# Recognizing an acidic strand surface on SUMO-1

This site on small ubiquitin-related modifier 1 (SUMO-1) poses a mixed chemical problem. Nonpolar side chains lie exposed on its strands, interspersed with carboxylates that are costly to remove from water. An antibody Fv covering the site has to accommodate both.

Target sequence: MSDTETKPSSDGGEKKDGEYIKLKVIGQDNSEIHFKVKMTTHLKKLKESYSQRQGVPVNSLRFLFEGQRITDNLTPKELGMEDEDVIEVYQEQTGGCRND

Starting Fv: VH: QVQLVESGGGVVRPGRSLRLSCAASGFTLGDYAMNWVRQAPGKGLEWVAYIRARGFLKYYRDSVKGRFTISRDDSKNTLYLQMNSLRTEDTAVYYCARGMQLGGGGDTIRSPLDVWGLGTTVTVSS VL: DIVMTQSPLSLSVTPGEPASISCRSSQSLLRSNGKTYLDWYLQKPGHSPQLLIYLVSNRASGVPDRFSGSGSGTEYTLKISRVEAEDVGVYYCMQYYRLPATFGQGTKLEIK

Modelled complex:
Amino acid sequence: MSDTETKPSSDGGEKKDGEYIKLKVIGQDNSEIHFKVKMTTHLKKLKESYSQRQGVPVNSLRFLFEGQRITDNLTPKELGMEDEDVIEVYQEQTGGCRND
Amino acid sequence: QVQLVESGGGVVRPGRSLRLSCAASGFTLGDYAMNWVRQAPGKGLEWVAYIRARGFLKYYRDSVKGRFTISRDDSKNTLYLQMNSLRTEDTAVYYCARGMQLGGGGDTIRSPLDVWGLGTTVTVSS
Amino acid sequence: DIVMTQSPLSLSVTPGEPASISCRSSQSLLRSNGKTYLDWYLQKPGHSPQLLIYLVSNRASGVPDRFSGSGSGTEYTLKISRVEAEDVGVYYCMQYYRLPATFGQGTKLEIK
């Protein structure tokens, strides 16, 4: 078999874009929920799923990765996230207004 | 002079509790991530727990999760480790260690340990 | 957990000669931000550990320039260009790529 072609490539590196990573989402009570997401998936659904599990509106929470706010259209790849990384969740101080 | 001094170690039987204190001087403890690291007799270093600067995030090694609680009191500039349900494998010298600020000065869970305390000895034996 | 493996575990050096300590990680310590999260610590006999090198190659404040660190990927090296009597103790590498942070098992440096 002739395989002298210099492909730059393909071992392992290509799995990274399609690979799921585990993210740990930790609330102020130190409770921990795990999510599996692709590196290229917008984090909006993670934020919504967490908020639904907590029984609160998503806009009442802020999600931080290493001090950076996670907006809906950011991806794990854009944030430099890797497997086992942590998202911290806080009450949104301006979003905590009670107008009911 | 930046300094960390631990206290509260002692000899206890398995199943008992101890509370370690780590008094900081020369810097504001709440501005830094803080850690506990332990060293069993004749053994190497083992990270135990972390608390972030100015926040709630805490981490524990699996073997102490649910038994140990890291906390701090910023008004006393003091870090604590509450150790419940102690086991013989918890026997060690316990160090508190300050997380060095990297980059722009925000919190990070990834920091070098630039200031270490003197250590306090915990012995858990029947 | 990321396993850190040091070699040698013990090292005996004549004063003025160089020393080299290796550390291998069970996975890369490089994050996509370009930083590699590997430190070196020294514990002198009877003392607490002290930071020597952070982020592979940066000397901590007050650390003499005879200490240098290098490496990438899973392989890291601490070098002492000329060993002095005050350098005796146990050297640890530590990864802090993610929690739990983990240390190598230590390398004891002695004077011959």

Antibody residues carry H: or L: for the heavy or light chain and are numbered sequentially along each chain; target residues have no prefix. Each mutant is compared with the template, the best design so far. All structures and outcomes are computed estimates, unconfirmed by experiment.

## 1. H:F56T + L:R31Y + L:R98K

This mutant ranks lower than the starting template. In the template, H:F56 of CDR-H2 covers I26, G27, Q28 and Y90, L:R31 of CDR-L1 forms salt bridges with E82 and D85, and L:R98 of CDR-L3 hydrogen-bonds to the D83 backbone. The mutant cannot be placed reliably, so lost aromatic surface and charge pairing are only plausible causes.

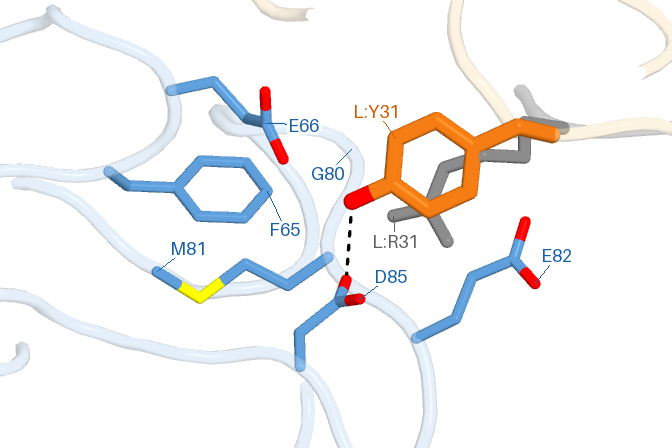
L:R31Y near E82 and D85, with the old side chain gray, the new one orange and target residues blue. Each close-up shows one of several predicted models, with close polar atoms joined by dashes; only those that persist from model to model count as bonds in the text.

## 2. H:L57R + H:Y59F

The pair is predicted to destabilize the complex. Both original CDR-H2 residues rest against I26, with H:L57 also meeting E88 and H:Y59 meeting V86. Arginine may suit the nonpolar I26 poorly despite the nearby acid, but the new geometry is uncertain.

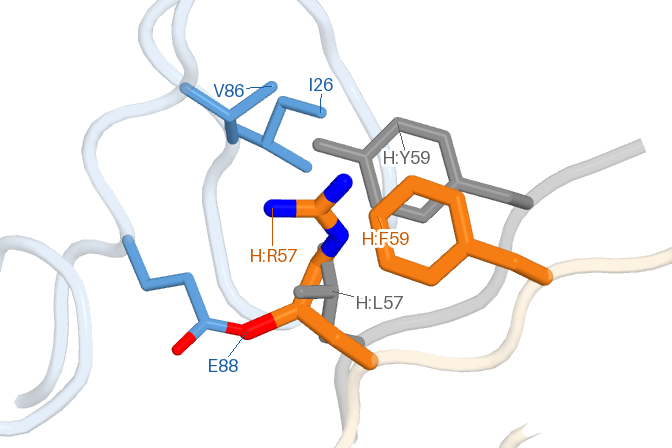
H:L57R + H:Y59F beside I26, V86 and E88.

## 3. H:Y59F + H:R110Y + L:S32M

The ranking hardly moves, and the template stays. H:F59 keeps the I26 and V86 contacts without a hydroxyl. In CDR-H3, H:R110Y trades salt bridges to E66 and D85 for packing on E66 and a hydrogen bond to D85. L:M32 reaches K15, M39 and G80, so gains and losses may cancel.

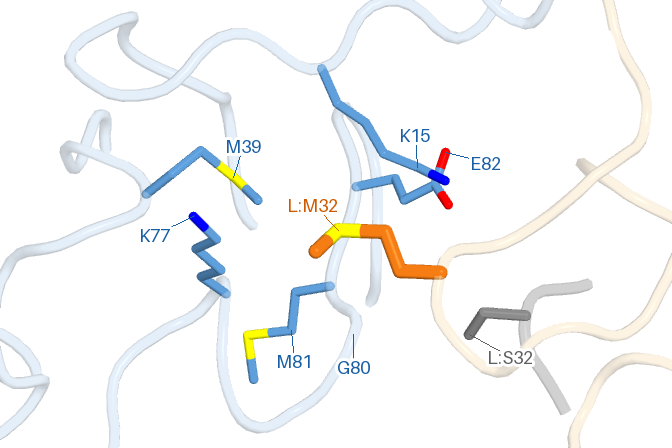
L:S32M among K15, M39, G80 and E82.

## 4. H:I109L + L:R31K + L:R98L

This combination ranks worse. H:I109 only grazes E66 in the template, whereas the two arginines hydrogen-bond to the backbone at G80 and D83. Lysine retains charge but lacks arginine's broad array of donors, and leucine offers neither. Without a dependable pose, the cause remains open.

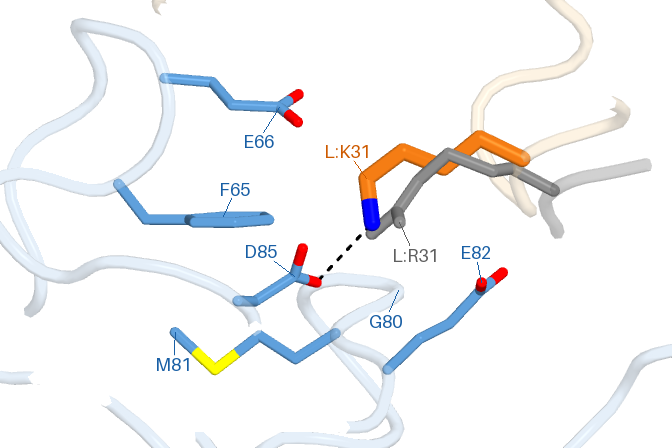
L:R31K near G80, E82 and D85.

## 5. H:F56H + H:Y59T

The modelled interface deteriorates. The original rings span the surface from V86 across I26 to Y90. Smaller, more polar side chains would presumably cover it less well, although no trustworthy arrangement emerges to show this.

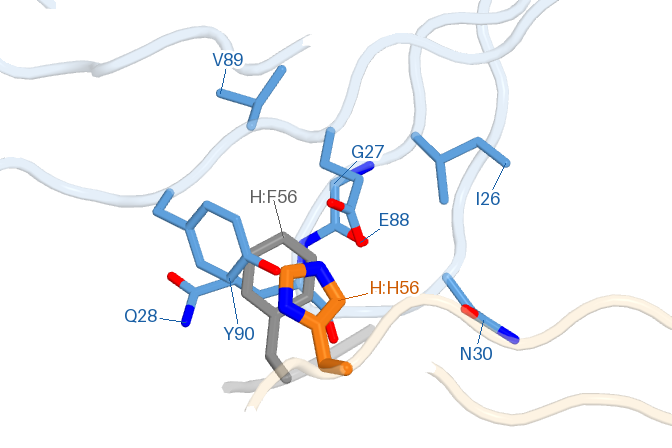
H:F56H beside I26, Q28 and Y90.

## 6. H:R52N + H:L57H + H:R110Y

The mutant ranks below the template. It removes the charges that pair H:R52 with E88 and H:R110 with E66 and D85, along with the leucine against I26. Its binding mode is unresolved, and any of these losses could be responsible.

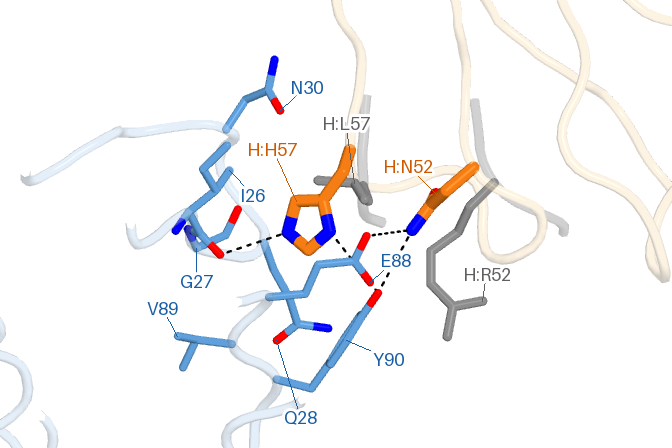
H:R52N + H:L57H near I26, E88 and Y90.

## 7. H:T108V + H:I109L

These substitutions are predicted to stabilize the complex, and both enter the template. Previously this part of CDR-H3 scarcely meets the target. Now H:V108 lies against E66, H:L109 reaches V86, and the backbones of H:D107 and H:V108 hydrogen-bond to E66. Exchanging a hydroxyl for a methyl and moving a branch point may together seat the loop more closely.

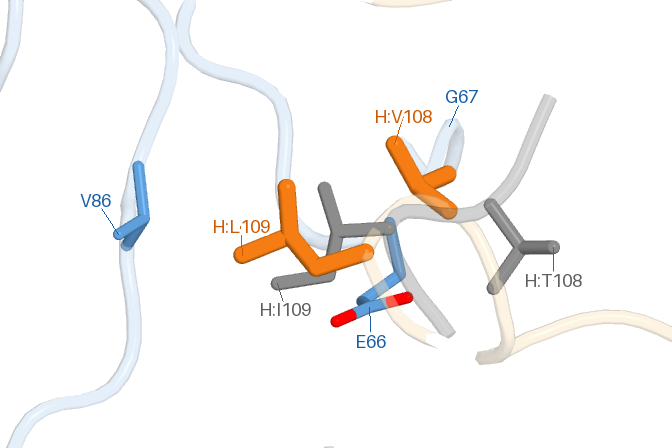
H:T108V + H:I109L beside E66, G67 and V86.

## 8. H:Y59M + L:R31Y + L:S32H

The mutant ranks about level with the template and is not adopted. H:M59 loosens contact with V86, L:Y31 stays against E82 but forfeits the D85 salt bridge, and L:H32 rests on G80 while losing the backbone hydrogen bond to E82. New backbone hydrogen bonds from H:F56 and H:K58 to N30 may compensate.

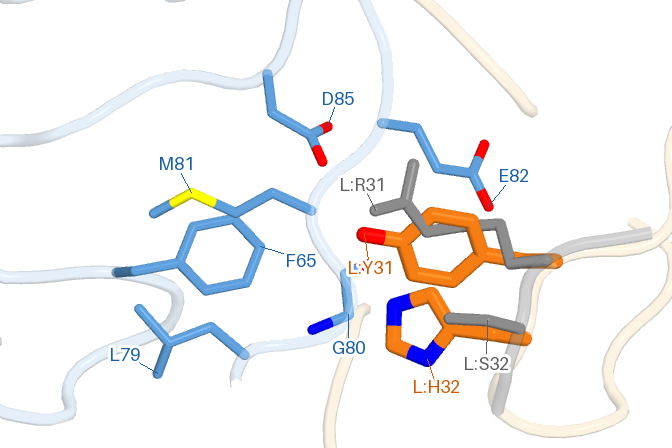
L:R31Y + L:S32H near G80, E82 and D85.

## 9. H:F56L + H:D107Y

A lower rank follows. In the template, H:F56 spreads over I26, G27, Q28, E88 and Y90, while H:D107 engages E66 through its backbone. Leucine is nonpolar but lacks a flat aromatic face, which may matter here; the mutant's placement is too uncertain to tell.

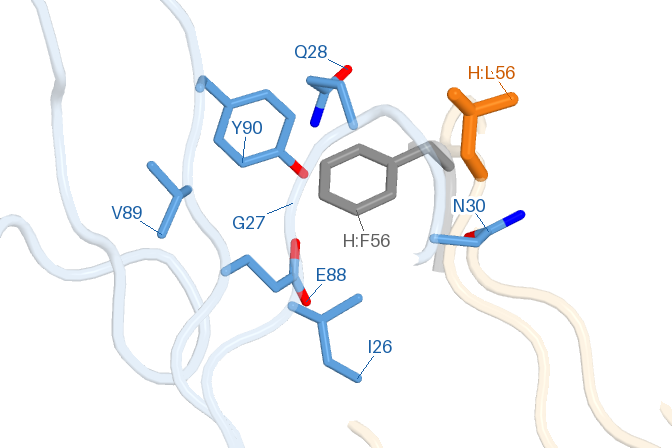
H:F56L among I26, Q28, E88 and Y90.

## 10. H:R52N + H:D107Y + L:Y97R

This mutant ranks far higher and becomes the template. H:Y107 lays a ring against L64, G67 and Y90, replacing a carboxylate near the acidic E66. In CDR-L3, L:R97 turns a hydrogen bond with E82 into a salt bridge, while H:N52 makes the opposite exchange at E88. H:R54 gains contact with Y90 and H:R110 pairs with D85, although H:Y59 and H:L109 leave V86.

Added burial and better charge matching probably both contribute. H:R52N and H:D107Y each appear in an earlier, lower-ranking mutant, a reminder that a combination's result does not settle the value of its parts.

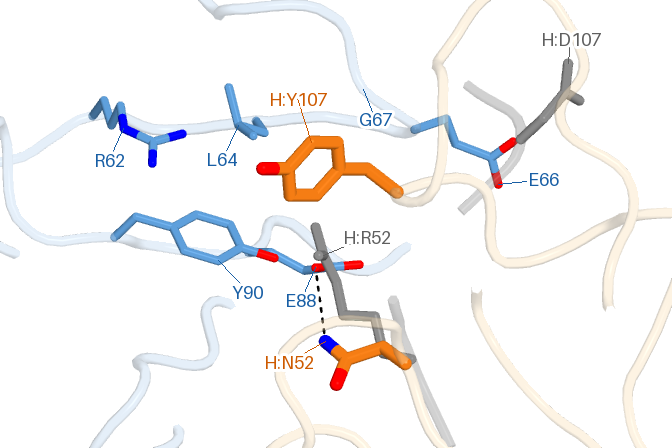
H:R52N + H:D107Y near L64, G67, E88 and Y90, with the old binder superimposed on the new pose.

## 11. H:R54Y + H:R110K

Here the modelled interface deteriorates. H:Y54 contacts Y90 as the arginine does, but H:K110 no longer forms salt bridges with E66 and D85. Their loss is the likelier cause: the shorter lysine may be unable to span these carboxylates.

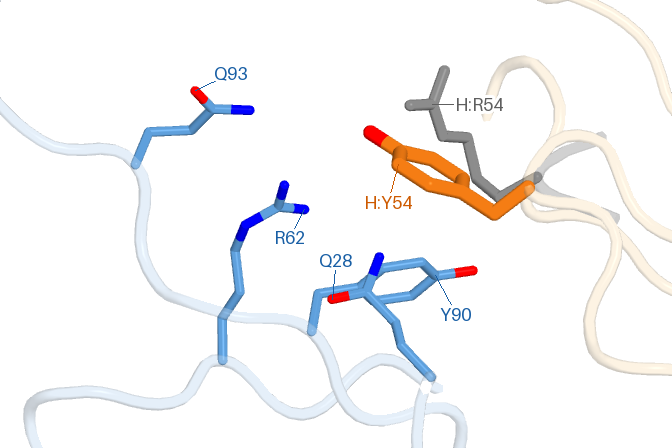
H:R54Y beside Q28, R62 and Y90.

## 12. H:F56E + H:V108L

The pair is predicted to destabilize the complex severely. Glutamate replaces the ring lying on I26 and E88, inviting both charge burial and repulsion, while leucine enlarges the residue against E66. These are chemical inferences, since the mutant has no well-defined pose.

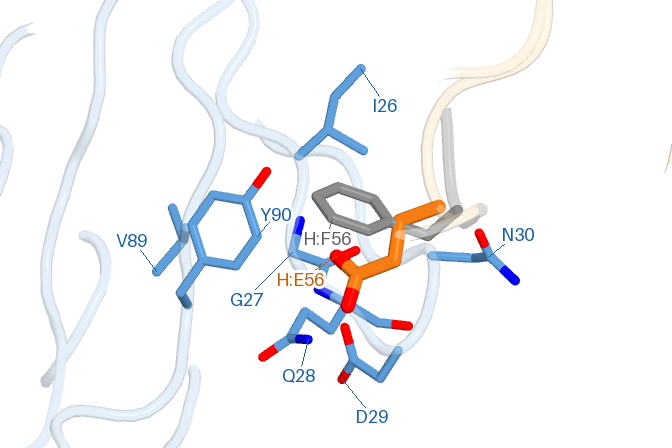
H:F56E near I26, Q28 and Y90, with the mutant superimposed on the template's pose.

## 13. H:F56H + L:R31Y

This mutant ranks worse. H:H56 retains Q28 and Y90 but lets go of I26, G27 and E88. L:Y31 still touches E82 and hydrogen-bonds to D85, yet cannot form arginine's salt bridges. Reduced coverage and lost charge pairing may each carry a cost.

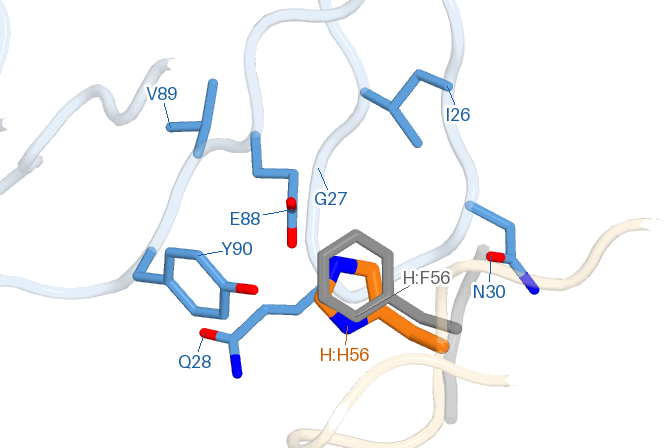
H:F56H among I26, G27, Q28, E88 and Y90.

## 14. H:N52R + H:Y107N

The result is a far lower rank. H:R52 recovers its E88 salt bridge and hydrogen-bonds to Y90, but H:N107 merely brushes E66 and G67, abandoning L64 and Y90. Packing of H:R54 on Y90 and H:F56 on E88 also disappears. The restored salt bridge seems insufficient to offset this lost packing, though the two substitutions cannot be judged separately.

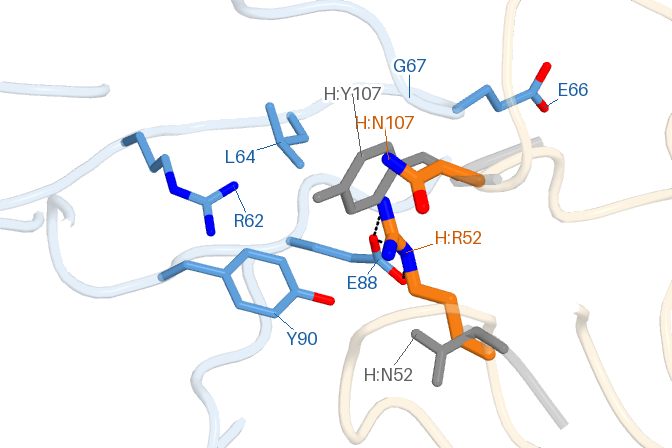
H:N52R + H:Y107N near L64, G67, E88 and Y90.

## 15. L:S32A + L:R98T + L:P100T

The modelled interface improves, and all three substitutions are carried forward. L:A32 gives up serine's side-chain hydrogen bonds but fits against G80 and E82, keeping its backbone bond to E82. Neither CDR-L3 position contacts the target persistently, before or after. H:L109 gains packing on E66 and V86 as H:Y107 loses it on G67. The contacts do not clearly explain the gain.

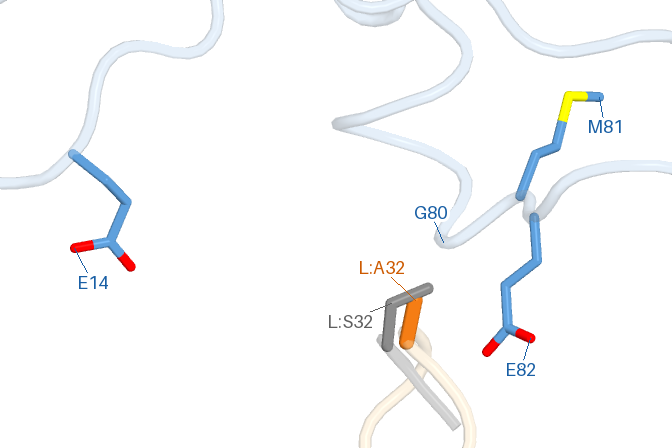
L:S32A beside G80, M81 and E82.

## 16. H:F56S + H:Y59M + H:G104V

This combination ranks much worse and yields no reliable pose. In the template, H:Y59 and H:G104 only skim V86 and G67, respectively, so suspicion falls on replacing the extensively packed H:F56 with a small polar residue. Valine could also restrict a loop conformation that glycine permits.

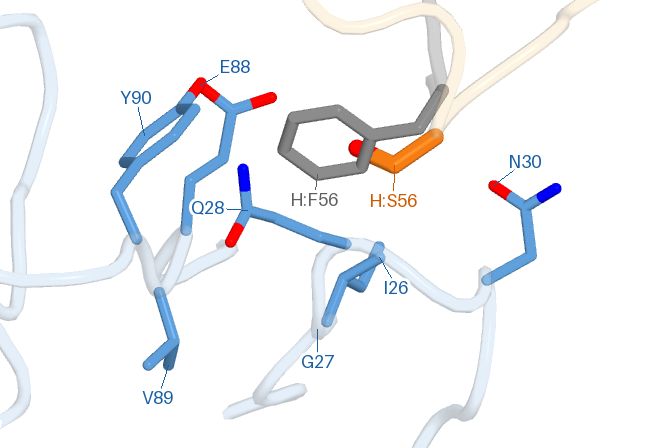
H:F56S near I26, Q28, E88 and Y90.

## 17. H:R54G + H:G105N

Ranking better, this mutant takes over as the template. H:N105 touches G67 and hydrogen-bonds to its backbone, where glycine makes no lasting contact. H:G54 largely relinquishes Y90, and H:L109 shifts from V86 to E88. An amide suits the accessible backbone of G67, although added flexibility in CDR-H2 might also help.

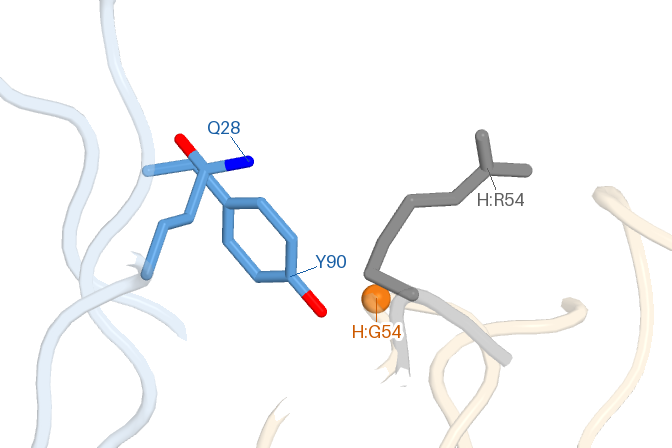
H:R54G beside Q28 and Y90.

## 18. H:F56Y + H:L57S

The modelled interface deteriorates sharply. H:Y56 preserves most of the ring's contacts and adds a hydrogen bond to the V89 backbone. H:S57, however, loses leucine's packing on I26, V86 and E88, and H:N105 disengages from G67. Uncovering the nonpolar strand surface is a likely cause, but a penalty from the tyrosine hydroxyl cannot be excluded.

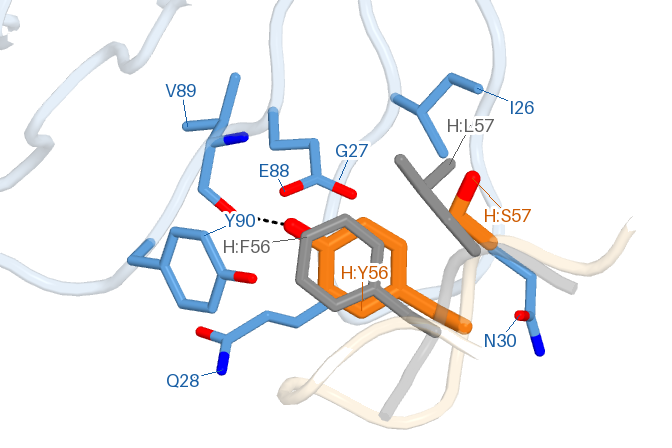
H:F56Y + H:L57S near I26, E88, V89 and Y90.

## What the site asks of a binder

Mutant 17 is the best design overall and ranks far above the start. It carries H:R52N + H:R54G + H:G105N + H:D107Y + H:T108V + H:I109L + L:S32A + L:Y97R + L:R98T + L:P100T, and its interface is predicted with confidence.

Final Fv: VH: QVQLVESGGGVVRPGRSLRLSCAASGFTLGDYAMNWVRQAPGKGLEWVAYINAGGFLKYYRDSVKGRFTISRDDSKNTLYLQMNSLRTEDTAVYYCARGMQLGGNGYVLRSPLDVWGLGTTVTVSS VL: DIVMTQSPLSLSVTPGEPASISCRSSQSLLRANGKTYLDWYLQKPGHSPQLLIYLVSNRASGVPDRFSGSGSGTEYTLKISRVEAEDVGVYYCMQYRTLTATFGQGTKLEIK

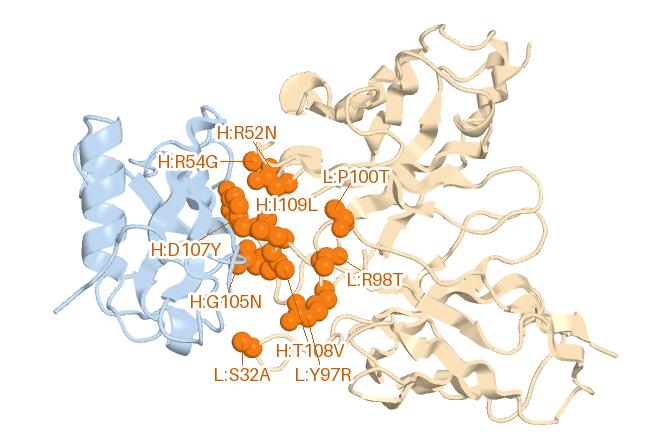
The final complex, with the target pale blue, the binder pale orange and side chains that differ from the start as orange spheres.

The predictions favor nonpolar cover for the strands: an aromatic ring at H:56 over I26, G27, Q28 and Y90, an aliphatic side chain at H:57 against I26 and V86, and another ring at H:107 on L64 and Y90.

For the acidic loops they favor arginine, with H:R110 pairing with E66 and D85, L:R31 with E82 and D85, and L:R97 with E82. Neutral amides serve at H:52, facing E88, and H:105, facing the G67 backbone. H:V108 and H:L109 appear to seat CDR-H3 along E66, while the small L:A32 fits against G80 and E82.

The predictions discourage small, polar or charged replacements at H:56 and H:57, loss of the ring at H:56 or H:107, and treating lysine as equivalent to arginine. Tyrosine at L:31 or H:110 at best accompanies an unchanged rank. Because every mutant combines substitutions, these preferences are best supported in the combinations shown.